The target was the bacterial phosphocarrier protein HPr, with this sequence: MVSQKITIKNPSGLHARPASILAQAAGKCSSNVIIVYGEKRIQVKSILNIMAAAIKCGTEVELQCTGETEEEDLKTLVTLIESGLGE

The starting binder was an antibody Fv, with VH and VL each numbered sequentially: VH: QVQLVQSGAEVKKPGASVKVSCKASGYTSTLATINWMRQAPGQGLEWMGWILVLVGIAKYADKFQGRVTFTLDTSISTAYMELSRLRSDDTAVYYCARGLLDRRAFDYWGQGTLVTVSS VL: DVVMTQSPLSLPVTLGQPASISCRSSQSLSDSNGRYSVHWYLQKPGQSPQLLIYKISNRASGVPDRFSGSGSGTDFTLKISRVEAEDVGVYYCMQNLYGRATFGQGTKLEIK

Here is the predicted structure of the unmutated complex.
């Protein structure tokens, strides 16, 4: 398992198109992809779980990837989130 | 190294549709967008939107929402822009350009595709 | 929508002299996350646009060091320290801070 703390920078947070981009990108990963936010563990491949978490702009979360391609997948998803998820 | 090659010029009548292709060659990251711009004769550049290569999700400028569709065929490294319900003021050179997610600048541009809409 | 306003729109310059192009945004492009997405392009006659400067002040690969960029907030500037004949064309500023790019109107640089 590899992980990185990351701040959600896009204005909408993890809603609408940003949530869809993140979920679909995670869906292309072989790794199990989890966001840890407080006591919550969010299955990032599920757009419904992302949206239900109501994560706002400015929130720090921990992104975790577990699997054979965990380092590559973490790098990809961190880059995507830091780019603003289309915003 | 990186090259974007667009399809050839098109002449269309009002009410028709046009589909412009943009084929990428050389090193191309999936952490990129393909952006579409147009430039009417003697006018400036106008952004039409982007498609994110990794997931095929698009964003359109409000002006084109409902008339333009961006698609990808990743098997041939090609992006497409389709503009429908053409009118004479859609006459322009259409460009594709690569945008890297970490820079958001457009670092490689296609050669442009002239679309002429005339009755 | 962020409006990018360029000044001047027409810029006749004597060879070897400096040139300066201004671009002003309708809202601050300096965000609290330190993200900057203001870029400059040159479109030479009959050519596609080419990237000159990205993220305010970084020169793209192969761009001569006589080109420099600066700015913050709503005010951004492209400078050419000594204009050469190959610099003729239309210069565009662009913002893309939130994934919704907008271009300035263009500045046509000509040799007097």
């Amino acid at each position: 398992m590899v992980s990185q703390k990351i701040t959600i920078k896009n204005p909408s947070g993890l809603h609408a198109r940003p949530a869809s981009i993140l979920a679909q990108a995670a869906g292309k990963c072989s790794s199990n992809v989890i966001i840890v936010y407080g006591e919550k563990r969010i299955q990032v491949k599920s757009i419904l779980n992302i949206m239900a978490a109501a994560i706002k702009c400015g929130t720090e979360v921990e992104l975790q990837c577990t699997g054979e391609t965990e380092e590559e997948d973490l790098k990809t998803l961190v880059t995507l989130i830091e780019s603003g998820l289309g915003e | 190294q990186v090259q974007l090659v667009q399809s050839g010029a098109e002449v269309k009548k009002p009410g028709a549709s046009v589909k412009v292709s943009c084929k990428a060659s050389g090193y191309t990251s999936t952490l990129a967008t393909i952006n579409w711009m147009r430039q009417a004769p003697g006018q400036g550049l106008e952004w039409m939107g982007w498609i994110l290569v990794l997931v095929g999700i698009a964003k359109y400028a409000d002006k084109f929402q409902g008339r333009v569709t961006f698609t990808l065929d990743t098997s041939i490294s090609t992006a497409y822009m389709e503009l429908s319900r053409l009118r004479s003021d859609d006459t322009a050179v259409y460009y594709c350009a690569r945008g890297l997610l970490d820079r958001r600048a457009f670092d490689y541009w296609g050669q442009g595709t002239l679309v002429t809409v005339s009755s | 929508d962020v409006v990018m306003t360029q000044s001047p729109l027409s810029l006749p310059v004597t060879l070897g002299q400096p040139a300066s192009i201004s671009c002003r945004s309708s809202q601050s492009l300096s965000d609290s996350n330190g993200r900057y997405s203001v870029h400059w392009y040159l479109q030479k006659p009959g050519q596609s646009p080419q990237l000159l400067i990205y993220k305010i002040s970084n020169r793209a690969s192969g761009v001569p060091d006589r080109f420099s960029g600066s700015g913050s907030g709503t005010d951004f500037t492209l400078k050419i320290s000594r204009v050469e004949a190959e610099d003729v064309g239309v210069y565009y500023c662009m913002q893309n801070l939130y994934g919704r790019a907008t271009f300035g109107q263009g500045t046509k640089l000509e040799i007097k």

Every structure and outcome you will meet here came from computational prediction, and none was measured.

The first design carried VH A58I/VL Y98L. VH Ala58 had only grazed the target's Arg17, while VL Tyr98 had rested against its loop residues Pro11 and Glu87. My read on the prediction was a probable loss in affinity, so the starting Fv remained the parent sequence. Neither new side chain made a lasting contact, and the binder shifted, forming hydrogen bonds elsewhere but losing packing on HPr's Ile21 and Ala25. Leucine may have been a poor stand-in for the broad aromatic ring, though either substitution could have been responsible.

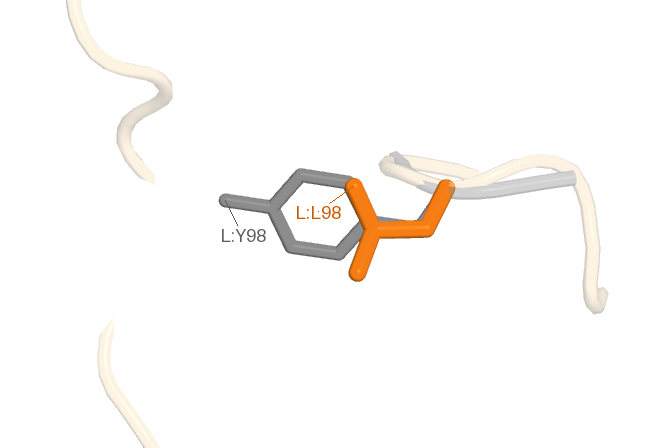
VL Y98L is shown with the old binder overlaid on the new pose, the old side chain gray and the new one orange; target residues, blue in other close-ups, are too distant to appear. Throughout, dashed lines are the polar contacts of just the one model drawn; a bond that most other predictions lack is treated as absent in the text.

Next came VH R104K, in CDR-H3, where the arginine had hydrogen-bonded to the target's backbone at Ser83 and Glu87. Against the parent sequence, R104K was predicted to make a better binder, and it was carried forward. The lysine gave up the bond to HPr's Glu87, but kept the bond to Ser83 and also packed against that residue. Perhaps its smaller charged tip fitted more comfortably at this end of the helix.

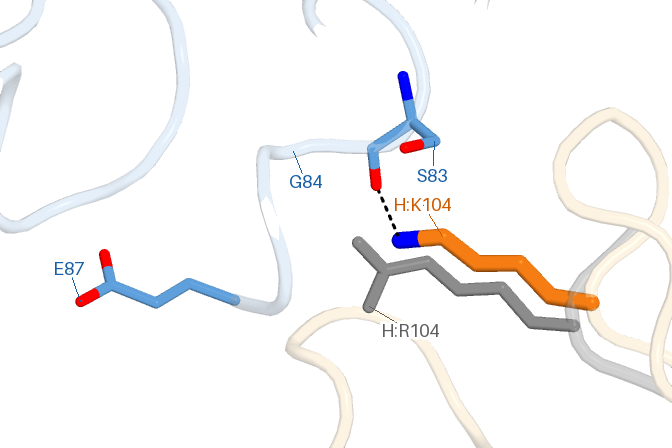
VH R104K is shown with target residues Ser83, Gly84 and Glu87.

The third design was VH V55Q/VL Y98H. VH Val55 had lain against the target's helix at Gln24, Ala25 and Lys28, and VL Tyr98 against its Pro11 and Glu87. This variant showed greatly reduced binding in the prediction and was dropped. The binder could not be placed reliably, so I have no new contacts to offer. Both substitutions made packing residues more polar, which may have been costly at either site.

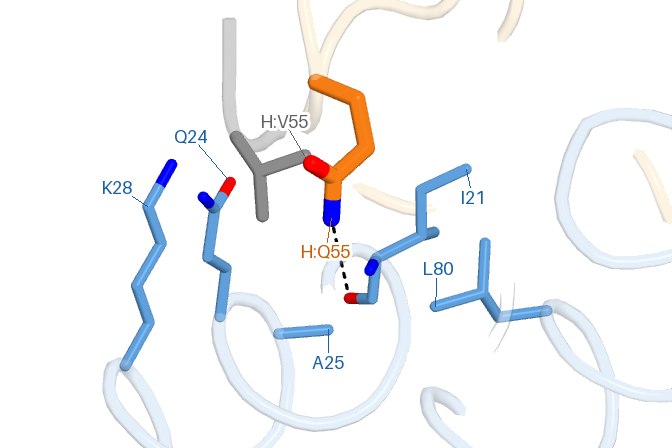
VH V55Q is shown with target residues Ile21, Gln24, Ala25, Lys28 and Leu80.

VL Y98R/G99V changed neighbours in CDR-L3: the tyrosine that covered HPr's Pro11 and Glu87, and a glycine that just brushed its Gly86 and Glu87. The thing to note was that predicted affinity weakened sharply, and the parent sequence stayed. VL Arg98 hardly reached the target and formed no salt bridge with its Glu87. VL Val99 did pack against the target's loop, but CDR-H2 lost packing on HPr's Arg17, Ile21 and Lys28. I suspect that losing the ring, adding bulk beside it, or both disturbed the wider fit.

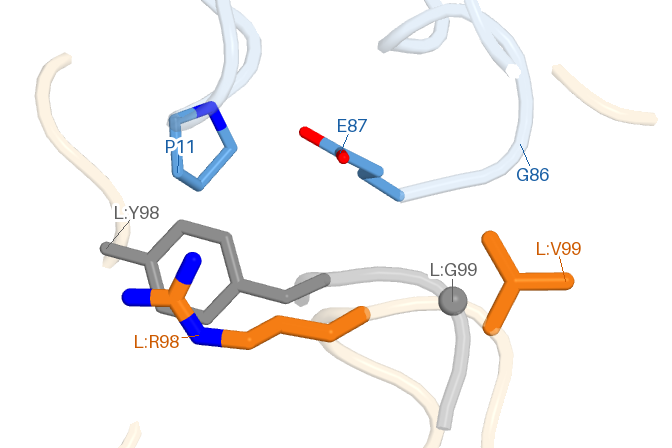
VL Y98R/G99V is shown with target residues Pro11, Gly86 and Glu87.

Then VH K104Y replaced the lysine that had packed against the target's Ser83 and bonded to its backbone. Once this substitution was made, the modelled interaction was severely undermined, so the lysine was retained. No dependable pose emerged. Arginine and lysine had both been accommodated here, which suggested that the site suited a flexible, positively charged donor better than a rigid ring.

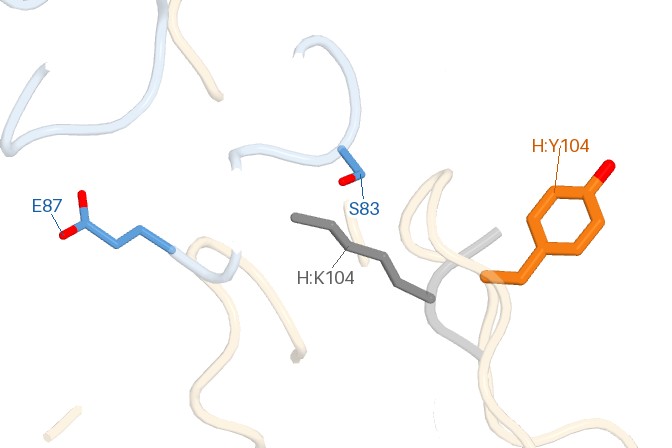
VH K104Y is shown overlaid on the earlier design's pose, with target residues Ser83 and Glu87.

With VL N33D/V38L we moved to CDR-L1. VL Asn33 had leaned on the target's Lys9, and VL Val38 had made no consistent contact. The pair left the binder's predicted hold about as it was, and neither was kept. VL Asp33 preserved the packing and added a salt bridge to that lysine. You might have expected a reward, but an exposed ion pair often does little more than repay the cost of displacing water, and that may have applied here.

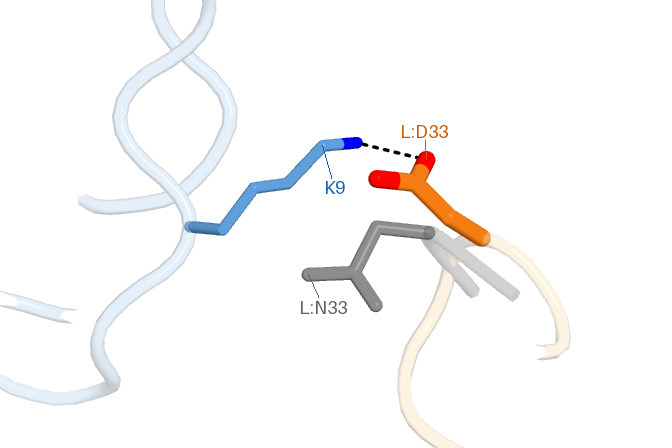
VL N33D is shown with target residue Lys9.

The seventh design was VH L31T/A58Q. VH Leu31 had sat against the target's helical Thr76 and Thr79, and VH Ala58 at the fringe of its Arg17. I read the prediction as a large loss in affinity, and the design was set aside. VH Thr31 still touched both threonines, and the backbone of VH Gln58 hydrogen-bonded to HPr's Arg17. However, other CDR-H2 residues lost packing on the target's Arg17, Ile21 and Lys28. That loss plausibly outweighed the new bond, although I cannot assign it to either substitution.

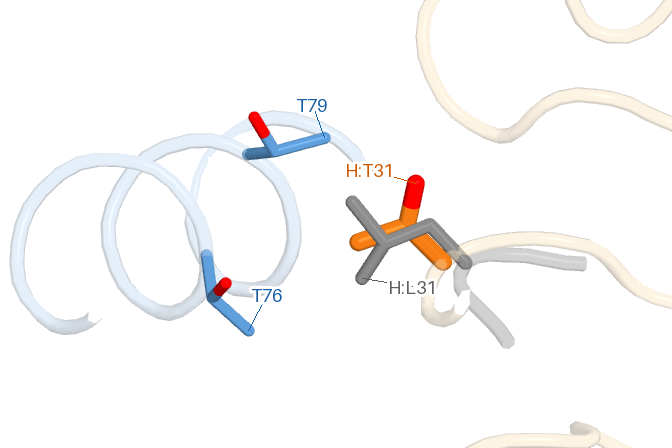
VH L31T is shown with target residues Thr76 and Thr79.

VH K59L/D102L exchanged two charged residues for leucines. VH Lys59 had bonded to the backbone of the target's Gly86 and pressed against its Arg17, bringing positive charges together, while VH Asp102 had lacked a steady partner. Compared with the parent sequence, this was predicted to be a better binder, and both substitutions went forward. VH Leu59 only skimmed the target, but VH Leu102 settled onto its helix at Thr79, Glu82 and Ser83. That new packing was a likely benefit. Charge relief was less clear, because VL Arg100 now lay near HPr's Arg17. VL Asn33 also slipped off the target's Lys9.

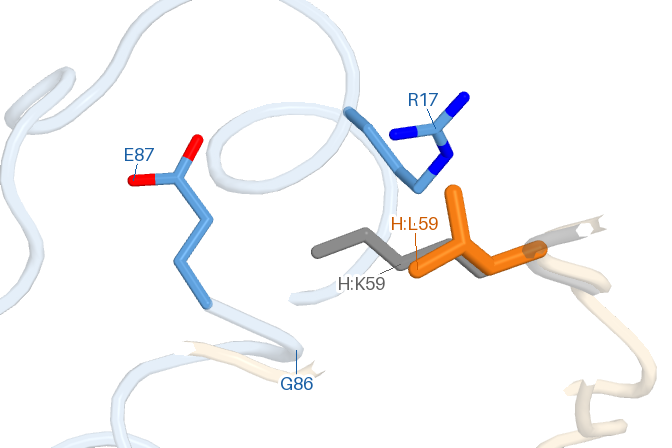
VH K59L is shown with target residues Arg17, Gly86 and Glu87.

On that background came VH L52M/VL N96S. VH Leu52 had contacted the target's Ile21, and VL Asn96 had held no stable contact. The variant showed improved predicted binding and became the parent sequence. VH Met52 reached both Ile21 and Leu80 of HPr, while VL Ser96 stayed out of contact. Elsewhere, VL Asn33 regained the target's Lys9 and hydrogen-bonded to it, as VH Val55 and VH Leu101 lost some packing. The longer, flexible methionine probably suited this hydrophobic patch, but it was never tested alone.

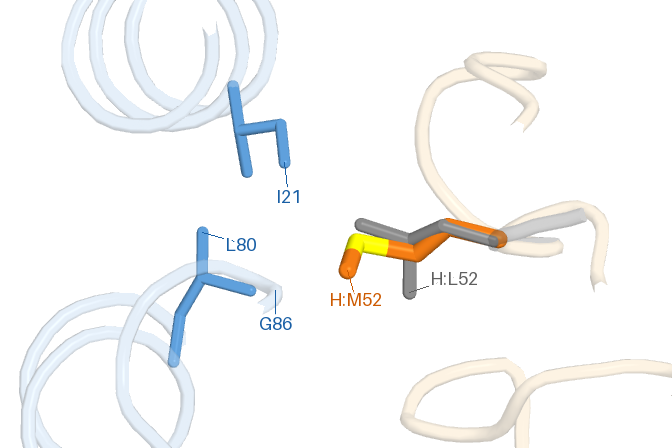
VH L52M is shown with target residues Ile21, Leu80 and Gly86.

VH L101A/L102V shortened adjacent side chains in CDR-H3. VH Leu101 had lightly touched the target's Leu80 and Ser83, and VH Leu102 had covered its Thr79, Glu82 and Ser83. Note what followed: computed affinity fell steeply, and both leucines stayed. VH Ala101 scarcely met HPr's Ser83, and VH Val102 found no steady contact. The binder also shifted, losing packing in CDR-H1 and CDR-H2. The shorter side chains apparently could not reach far enough to support the earlier pose.

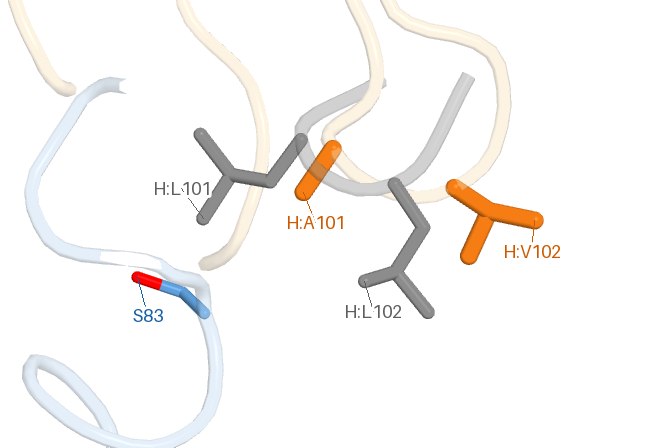
VH L101A/L102V is shown with target residue Ser83, the old binder overlaid on the new pose.

The next design was VH K104N/VL S32Q. VH Lys104 had been bonded to the backbone of the target's Ser83, and VL Ser32 had made glancing contact with its Lys9. With these substitutions in place, the predicted interaction was greatly weakened, and they were discarded. There was no trustworthy pose to inspect. Asparagine lacks lysine's reach and charge, which would fit the earlier pattern at VH position 104, but the VL substitution may also have contributed.

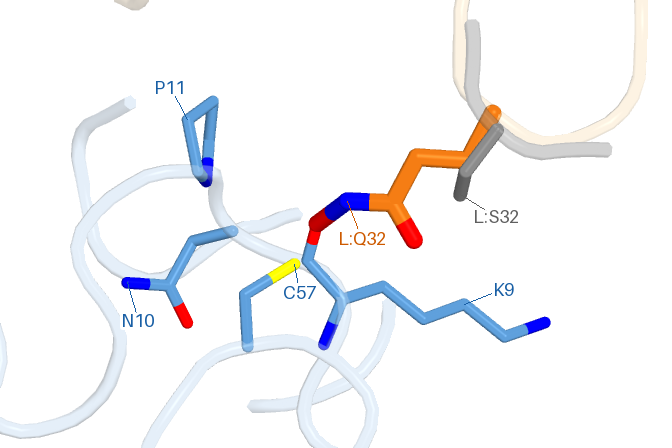
VL S32Q is shown with target residues Lys9, Asn10, Pro11 and Cys57.

VH L59K/VL N33D revisited familiar positions. VH Leu59 had been only marginally in touch with the target's Arg17 and Gly86, while VL Asn33 had packed and hydrogen-bonded against its Lys9. The pair left the modelled hold essentially unchanged, so the parent sequence stood. VH Lys59 recovered its bond to HPr's Gly86 and its like-charge contact with Arg17, and VL Asp33 traded the hydrogen bond for a salt bridge. Gains and costs may have cancelled, and the result hinted that K59L had mattered little earlier.

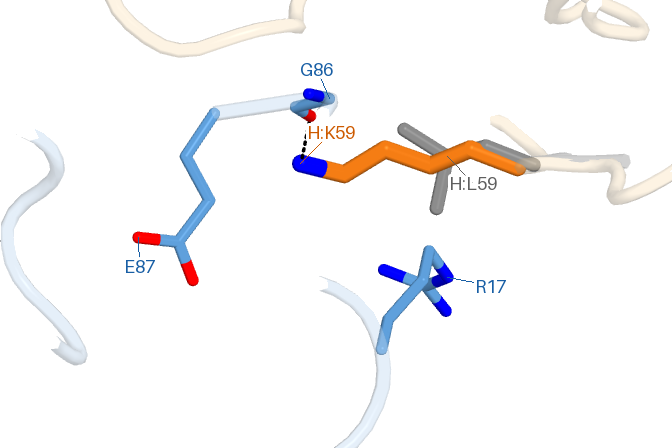
VH L59K is shown with target residues Arg17, Gly86 and Glu87.

Then came VH I57N, at an isoleucine that had stretched across the target's helix, touching Arg17, Ser20, Ile21 and Gln24. My read on the computed affinity was probably no real difference, and the isoleucine was kept. VH Asn57 still packed against HPr's Ile21 and now hydrogen-bonded to its Arg17. That arginine also engaged VH Leu59 and the backbone of VH Ala58, while VH Leu54 lost the target's Lys28. The new contacts seemed to compensate for the lost packing.

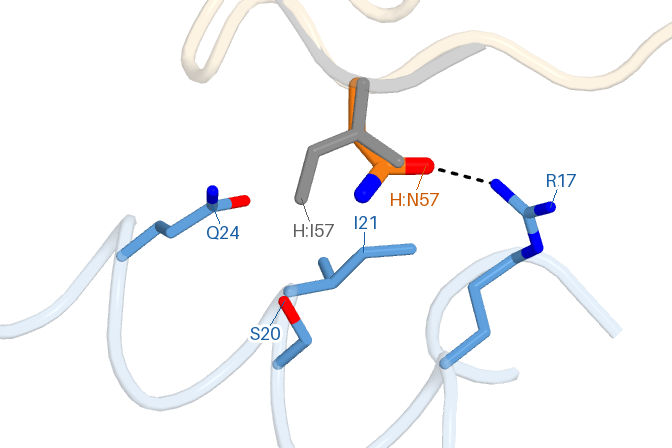
VH I57N is shown with target residues Arg17, Ser20, Ile21 and Gln24.

VH L102D put back the original aspartate where leucine had lain along the target's Thr79, Glu82 and Ser83. Against the parent sequence, it was predicted to give a poorer binder and was not adopted. The aspartate made no sustained contact. Because this substitution came alone, it was direct evidence that the predictions favored VH Leu102. Presumably a short, negative side chain offered little packing surface and was unwelcome near HPr's Glu82.

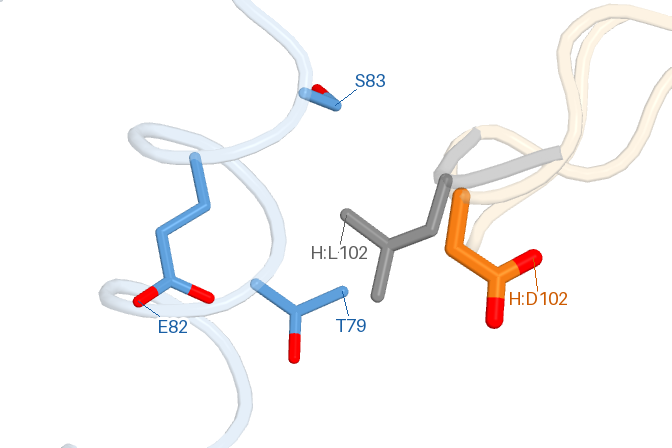
VH L102D is shown with target residues Thr79, Glu82 and Ser83.

VL N33S/G99Y replaced the asparagine bonded to the target's Lys9 and the glycine at the edge of its Gly86 and Glu87. This variant showed reduced binding in the prediction, and the parent sequence was retained. VL Ser33 barely reached that lysine, whereas VL Tyr99 bonded to the backbone of HPr's Ser83 and packed against Ser83, Gly86 and Glu87. The weakened lysine contact or the loss of glycine's flexibility may have outweighed those gains; the contacts did not settle which.

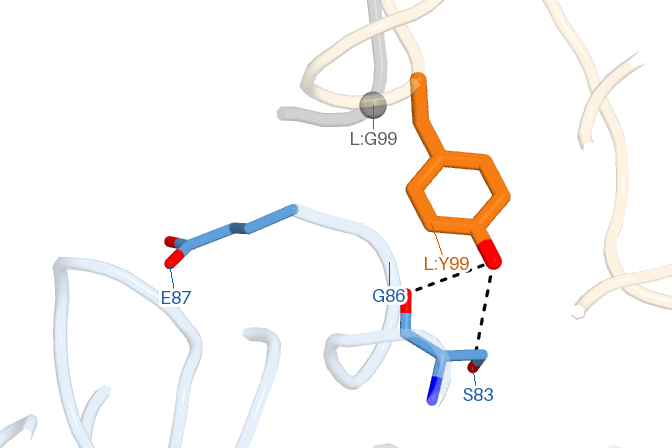
VL G99Y is shown with target residues Ser83, Gly86 and Glu87.

The best design overall was therefore the ninth, carrying VH L52M/K59L/D102L/R104K and VL N96S. It had a confidently modelled interface and was predicted to bind far better than the starting Fv.

Its sequence was: VH: QVQLVQSGAEVKKPGASVKVSCKASGYTSTLATINWMRQAPGQGLEWMGWIMVLVGIALYADKFQGRVTFTLDTSISTAYMELSRLRSDDTAVYYCARGLLLRKAFDYWGQGTLVTVSS VL: DVVMTQSPLSLPVTLGQPASISCRSSQSLSDSNGRYSVHWYLQKPGQSPQLLIYKISNRASGVPDRFSGSGSGTDFTLKISRVEAEDVGVYYCMQSLYGRATFGQGTKLEIK

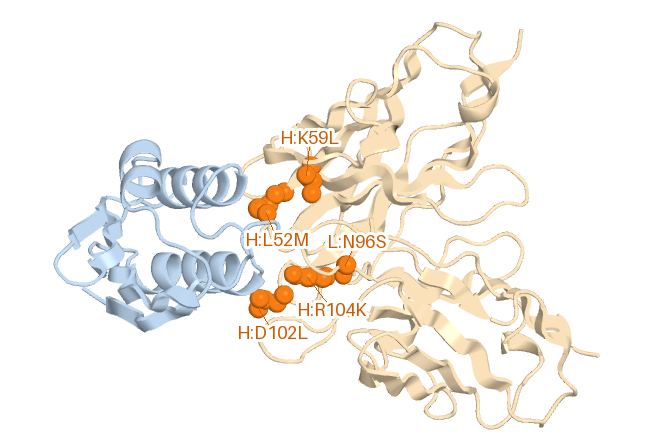
The whole final complex is shown with the target pale blue, the binder pale orange and the side chains that differ from the start as orange spheres.

So what did HPr want from a binder? The predictions favored hydrophobic side chains along its helices, most clearly VH Leu102 against the target's Thr79, Glu82 and Ser83. VH Met52 spanned its Ile21 and Leu80, with VH Leu31, Leu54, Val55 and Ile57 supplying further packing. At VH position 104 they favored lysine, ahead of arginine, as a flexible, positive donor to the backbone of HPr's Ser83. On the target's loops, the best design kept VH Trp50 against Gly86, VL Tyr98 against Pro11 and Glu87, and VL Asn33 against Lys9.

There appeared to be room for asparagine at VH 57, lysine at VH 59 and aspartate at VL 33, though their polar contacts brought no predicted gain. The predictions argued against aspartate at VH 102 and tyrosine at VH 104. With less certainty, because the substitutions came in pairs, they also argued against shortening the CDR-H3 side chains, making VH 31 or 55 polar, enlarging VH Ala58 or VL Gly99, and replacing VL Tyr98.